# Shaping a nanobody for a helical surface

A surface that mixes hydrocarbon side chains with acids and amides poses a chemical problem: a binder must cover the greasy parts without leaving polar groups stranded. Here that surface lies on the helices of the exodeoxyribonuclease 7 small subunit from Chloroflexota.

Target: MNDNSKMNLESLSFEQAMQELEQIVTQLENGEQTLQETLAYYQRGQTLVQYCLRLLEQAELTIRTVNDEKP

Starting nanobody: QVQLVESGGGSVQAGGSLRLSCAASGTTSSLLTMGWFRQAPGKEREGVAALLTILGRTYYADSVKGRFTVSLDNAKNTVYLQMNSLKPEDTALYYCAAGLMLTGALMSPDDYDYWGQGTQVTVSA

In silico complex, binder last:
């Protein structure tokens, strides 16, 4: 069921969020959903992308700090 | 808030290649989509290639599939369009675009929030 995933963003791993995002994009490309479902997919997809981008930024900052300490 | 600067346009003979670049600056962390559009004189602006940044998913107009490749360098916030096997029909002003919203119509100019000024590509027979 998809309802719990709408609000439990921070419990998702990066991989889980990416997998859900890919499923959402596939549904939007197929165009088989109602207008209300389409809007919900866009809203959830937007939220997932922002979450994933935040996690990637955190990972990049960590890697950059380690690299700056190496000669 | 976001500025897009295209480069790499020019003149080339049919069958040749060009690589366009689009550097994004400003508050780029929220960009979800990046795309290339083109407009020939007397025609409407049309989508050429697009990229959904976080998934790396790419989309192409049928007229350019197999010839053009869009790619992203996240470290430089730069999207590229490699154009191979160019035809005179590819002659147009090429625009880079970037969007803040996930959309199923990545090839529609109405879904993009930021635009570059364009770079001319001319392909002679």
């Amino acid at each position: 069921m998809n309802d719990n995933s709408k609000m439990n963003l921070e419990s998702l791993s990066f991989e889980q969020a990416m997998q859900e995002l890919e499923q959402i994009v596939t549904q939007l490309e197929n165009g088989e959903q109602t207008l209300q479902e389409t809007l919900a997919y866009y809203q959830r997809g937007q939220t997932l992308v922002q979450y994933c981008l935040r996690l990637l930024e955190q990972a990049e900052l960590t890697i950059r700090t380690v690299n700056d300490e190496k000669p | 808030q976001v500025q897009l600067v295209e480069s790499g346009g020019g003149s080339v003979q049919a069958g040749g290649s060009l690589r366009l670049s689009c550097a994004a600056s400003g508050t780029t962390s929220s960009l979800l989509t990046m795309g290339w559009f083109r407009q020939a004189p007397g025609k409407e602006r049309e989508g050429v290639a697009a990229l959904l940044t976080i998934l790396g998913r790419t989309y192409y107009a049928d007229s350019v599939k197999g010839r053009f490749t869009v790619s992203l360098d996240n470290a430089k916030n730069t999207v590229y369009l490699q154009m191979n096997s160019l035809k005179p029909e590819d002659t147009a002003l090429y625009y880079c675009a970037a969007g803040l919203m996930l959309t199923g119509a990545l090839m529609s100019p109405d879904d993009y929030d930021y635009w570059g000024q364009g770079t001319q590509v001319t392909v002679s027979a």

Every structure and binding verdict here comes from computation, with nothing measured. Numbering runs sequentially along each chain, without an antibody scheme. Mutations are always in the nanobody, and each candidate is compared with the baseline, the best design so far. The first baseline is the starting nanobody, which the model cannot place reliably on the target.

## S29Y/L102S

Problem: What follows from an aromatic ring in CDR1 and a small polar residue in CDR3?

Solution: The candidate comes out behind in the prediction. Neither design docks convincingly, so contacts cannot explain the difference.

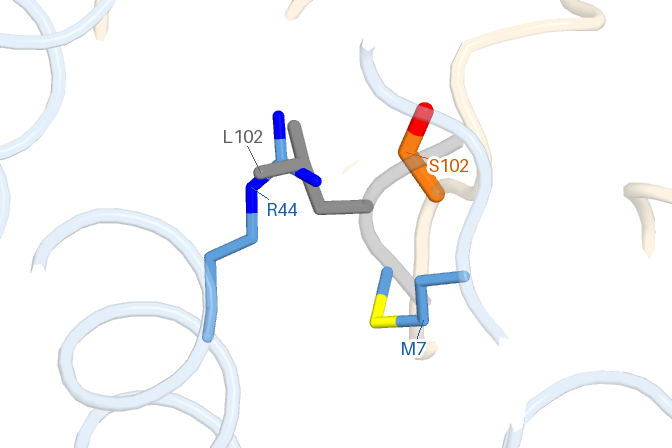
An overlay shows L102S near target M7 and R44, with the old side chain gray, the new one orange and target residues blue. Each close-up shows one of several predicted models, with close polar atoms joined by dashes; the text goes by what most predictions agree on, which may be fewer bonds.

## S29L/L31Y/G104Y

Problem: How does extra bulk at two CDR1 positions and one in CDR3 fare?

Solution: It is computed to be unfavorable. The placement stays uncertain, and no single mutation can be blamed.

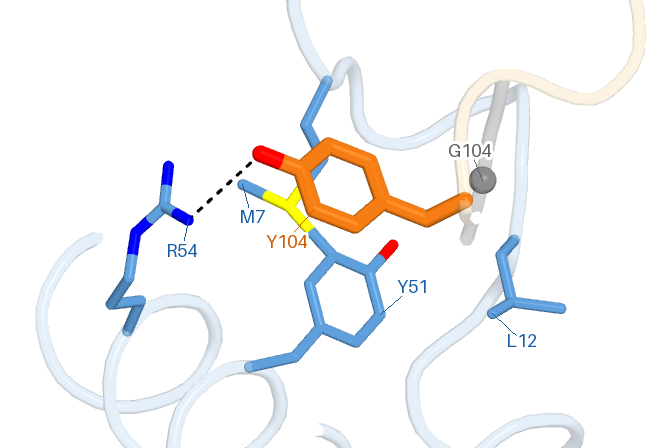
An overlay shows G104Y with target M7, L12, Y51 and R54.

## L32A

Problem: What does trimming this CDR1 leucine do?

Solution: The modelled interaction gets weaker. There is no dependable structure to say why.

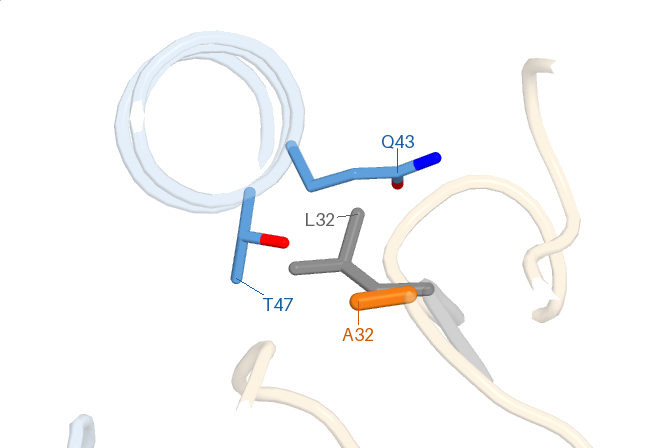
An overlay shows L32A beside target Q43 and T47.

## L32H/R57Y

Problem: How do histidine in CDR1 and tyrosine in CDR2 compare with the baseline?

Solution: This candidate is less likely to bind, by the model. It loses a positive charge, but its contacts are too uncertain to interpret.

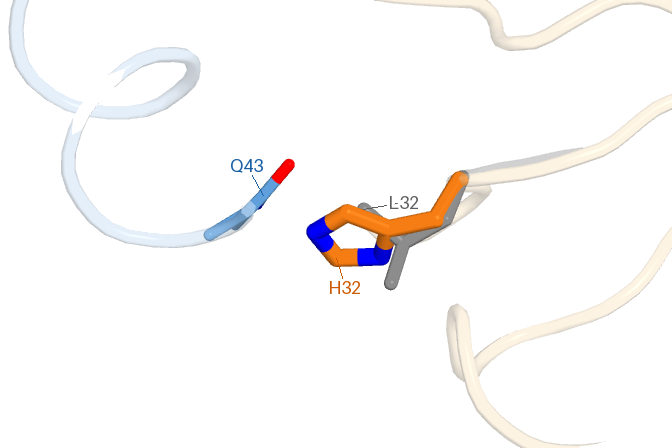
An overlay shows L32H near target Q43.

## I54V

Problem: Does removing one carbon from this CDR2 side chain matter?

Solution: The mutation is predicted to be damaging, and the nanobody still has no settled position.

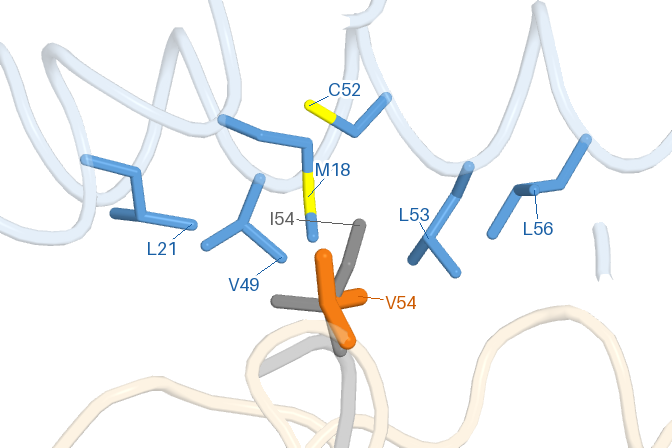
I54V appears with target M18, L21, V49, C52, L53 and L56.

## L100R

Problem: What happens when a CDR3 leucine becomes a charged arginine?

Solution: It is predicted to be tolerated, with about the same result and no clearer docking. The starting nanobody remains the baseline.

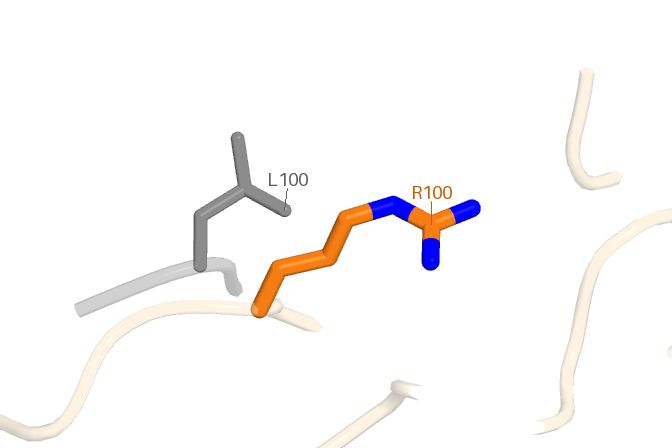
L100R is shown with no target residue near enough to draw.

## L100R/G104V/D111K

Problem: How does that arginine fare alongside two more CDR3 mutations?

Solution: The candidate comes out far ahead in the prediction and becomes the baseline. A defined interface appears, with V104 resting against target V25, L28 and E29. R100 only grazes target Q46, and K111 has no consistent partner.

Valine offers hydrophobic surface that glycine lacks, and may stiffen the loop. The added positive charge might also suit the target's glutamates. L100R alone made little difference, but the contributions of G104V and D111K cannot be separated.

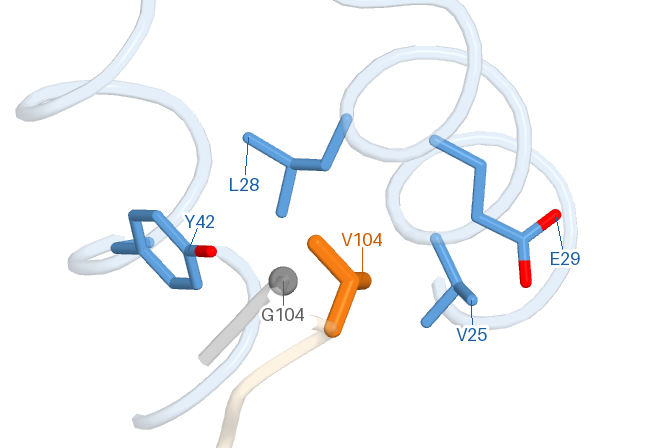
G104V is shown with target V25, L28, E29 and Y42.

## L32A

Problem: What does this CDR1 mutation do on the present baseline?

Solution: It is predicted to be advantageous and is carried forward. L32 lay against target V49, which A32 hardly reaches. Meanwhile, binder I54 gives up target V49 and gains C52, and R100 gains a backbone hydrogen bond with target Q46.

The smaller residue may let neighboring loops settle. The same mutation set the starting design back, so its value depends on context.

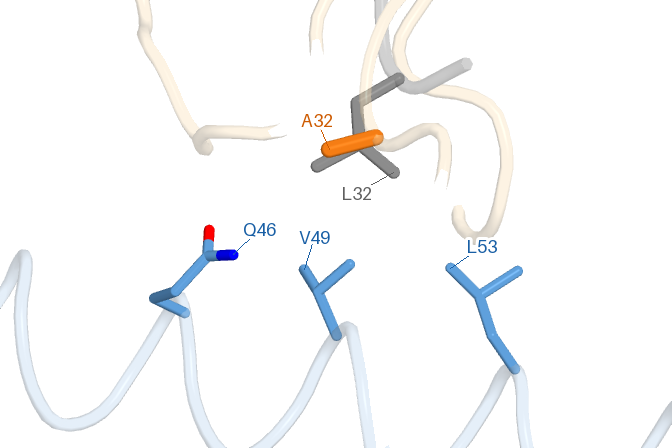
L32A is shown with target Q46, V49 and L53.

## S30M

Problem: What comes of replacing this CDR1 serine with a long, nonpolar side chain?

Solution: The modelled interaction is essentially unchanged, so S30 stays. Its backbone hydrogen bond with target Q50 gives way to methionine packing against Q50 and L53, apparently an even trade.

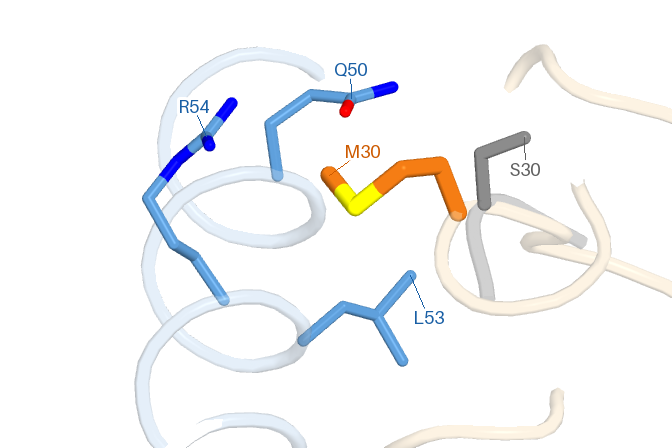
S30M appears with target Q50, L53 and R54.

## L55K/V104W

Problem: How does lysine in CDR2 combine with tryptophan in CDR3?

Solution: The pair is computed to be highly unfavorable, and reliable docking is lost. In the baseline, L55 covers target M18, L21, E22 and V25, while V104 meets L28 and E29. Lysine could put charge on a largely greasy patch, and tryptophan could be too large. Either might account for the loss.

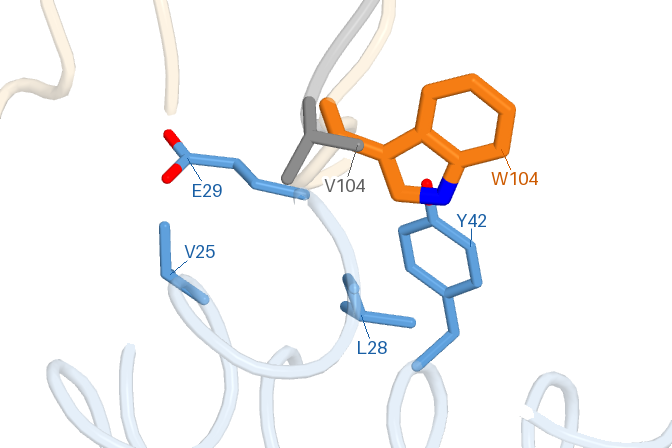
An overlay shows V104W with target V25, L28, E29 and Y42.

## S30T/Y59F

Problem: What is the effect of adding a methyl in CDR1 and removing a hydroxyl in CDR2?

Solution: The candidate falls behind in the prediction. T30 lacks serine's backbone hydrogen bond with target Q50 and only brushes Q50 and L53. F59 still leans on target E29 but cannot donate tyrosine's hydrogen bond. Losing both bonds without much new packing plausibly explains the result.

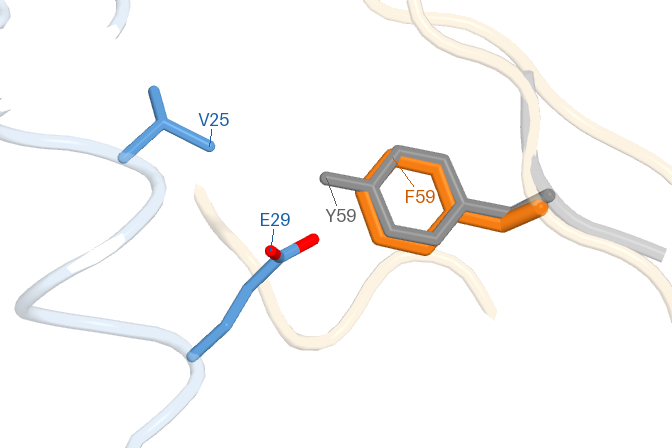
Y59F is shown beside target V25 and E29.

## L55Y/Y59K/L102V

Problem: How do two CDR2 substitutions fare with a shorter side chain in CDR3?

Solution: Binding is far less likely, by the model, and the placement becomes uncertain. Three contact points change together: L55 on the patch around target L21, Y59 on E29, and L102, which lies over G45 and V49 and makes a backbone hydrogen bond with Q46. Valine may not reach as far as leucine, but no mutation is isolated.

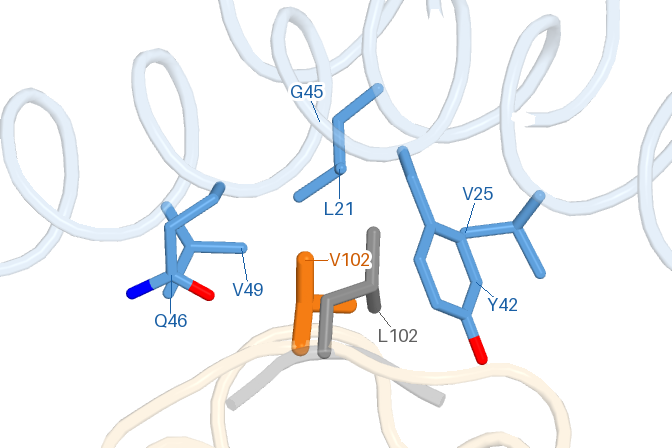
L102V appears with target Y42, G45, Q46 and V49.

## G99A/R100L/V104S

Problem: What follows from these three CDR3 mutations, one restoring the original leucine?

Solution: The modelled interaction gets much weaker, with no trustworthy arrangement left. G99 had no steady target partner, though its flexibility may serve the loop. R100 formed a backbone hydrogen bond with target Q46, and V104 covered target L28, a job for which polar serine seems poorly suited. Any of the three could contribute.

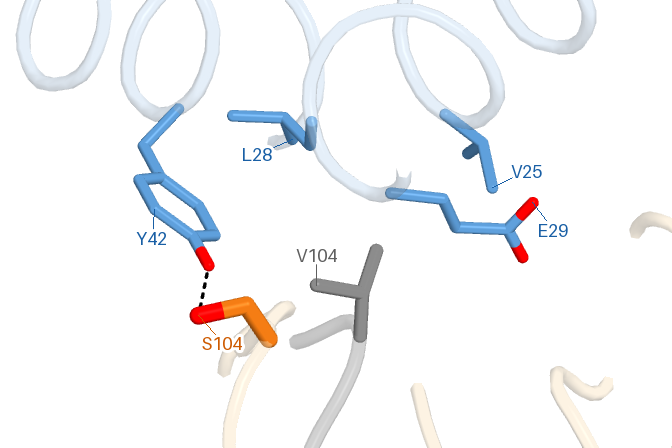
V104S is shown with target V25, L28, E29 and Y42.

## L102G

Problem: What happens when this CDR3 side chain is removed?

Solution: The mutation is predicted to be severely damaging, and the model can no longer place the nanobody. Target G45 has no side chain, which probably leaves a hollow beside V49 for L102 to fill. Glycine would leave it empty and might loosen the backbone that bonds to target Q46.

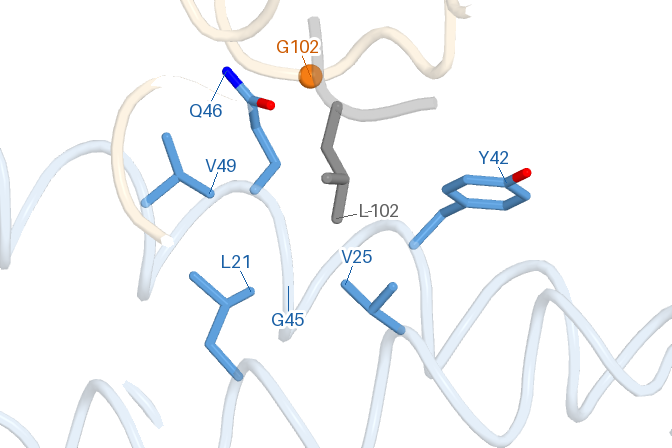
An overlay shows L102G with target Y42, G45, Q46 and V49.

## L55Y/M101S

Problem: How does tyrosine in CDR2 fare with serine in CDR3?

Solution: The candidate comes out far behind in the prediction and lacks a dependable fit. Tyrosine may crowd the patch that L55 covers, while serine offers less than M101 to lay against target Q46. Both candidates with L55Y do badly, but each carries other mutations.

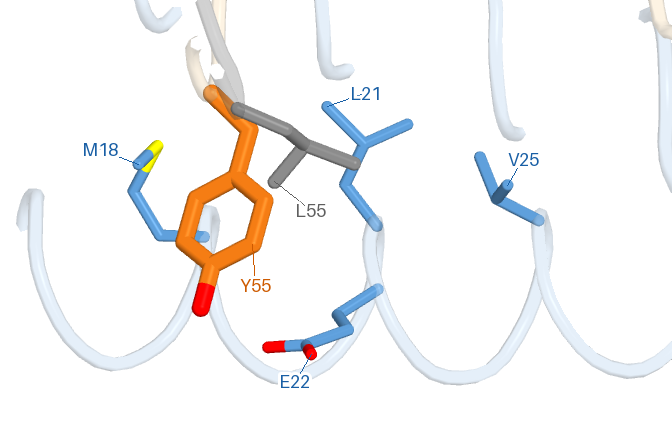
An overlay shows L55Y with target M18, L21, E22 and V25.

## I54V/A105R

Problem: What does the shorter CDR2 residue do now, paired with an arginine in CDR3?

Solution: The pair is computed to be favorable and enters the baseline. Like isoleucine, V54 contacts target M18, C52 and L53, but it exchanges F14 and L56 for L21 and V49, perhaps seating better between the helices. Position 105 has no steady target contact before or after, though its new charge could act at a distance. I54V alone was unfavorable in the starting design, and the credit here cannot be divided.

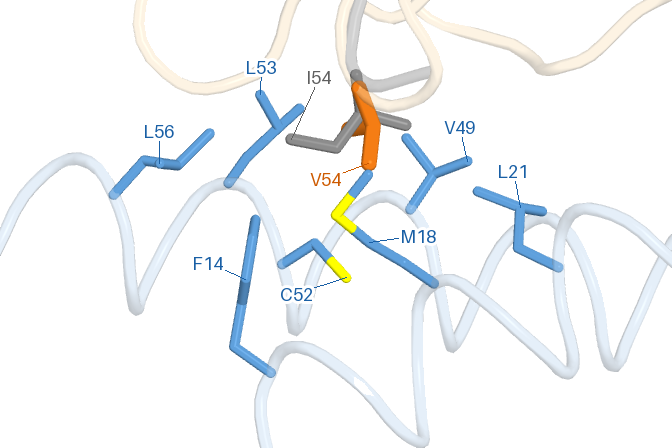
I54V is shown with target F14, M18, L21, V49, C52, L53 and L56.

## L102Y

Problem: What does an aromatic ring do at this CDR3 position?

Solution: The modelled interaction becomes far weaker and the docking unreliable, so L102 stays. Tyrosine probably overfills the space at target G45 and V49. Together with the glycine result, this suggests a close requirement for size and shape.

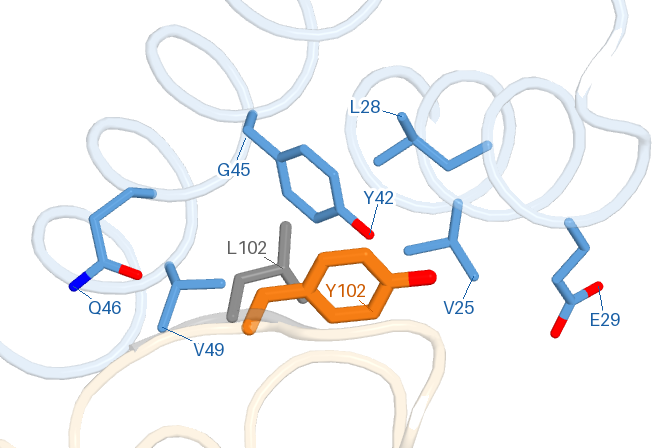
An overlay shows L102Y with target Y42, G45, Q46 and V49.

## What this target wants

The best design carries L32A/I54V/L100R/G104V/A105R/D111K. It comes out far ahead of the start in the prediction, with a confidently modelled interface.

Final nanobody: QVQLVESGGGSVQAGGSLRLSCAASGTTSSLATMGWFRQAPGKEREGVAALLTVLGRTYYADSVKGRFTVSLDNAKNTVYLQMNSLKPEDTALYYCAAGRMLTVRLMSPDKYDYWGQGTQVTVSA

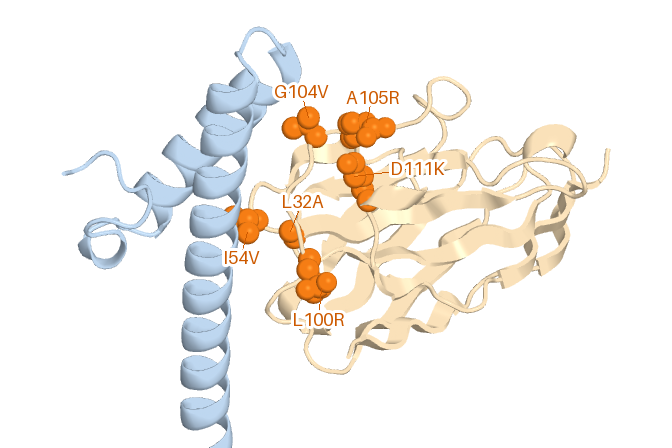
The whole complex shows the target in pale blue and the nanobody in pale orange, with side chains that differ from the start as orange spheres.

The predictions favor medium-sized aliphatic side chains at the center. In CDR2, L52, V54 and L55 cover the patch formed by target M18, L21, V25, V49, C52 and L53. In CDR3, L102 lies over target G45 and V49, and V104 meets L28 and E29. A small residue at binder position 32 is favored once this interface exists.

Polar partners complete the modelled fit. Target E29 takes a salt bridge from binder R57 and a hydrogen bond from Y59. Target Q46 makes backbone hydrogen bonds with R100 and L102 and rests against M101. In CDR1, S30 makes a backbone hydrogen bond with target Q50, although methionine is tolerated there, and S29 lies against target E57.

The predictions argue most directly against glycine or tyrosine at binder position 102. With less certainty, since these mutations come in combinations, they also discourage lysine or tyrosine at 55, tryptophan or serine at 104, and giving up the hydrogen bonds at 30 and 59 together.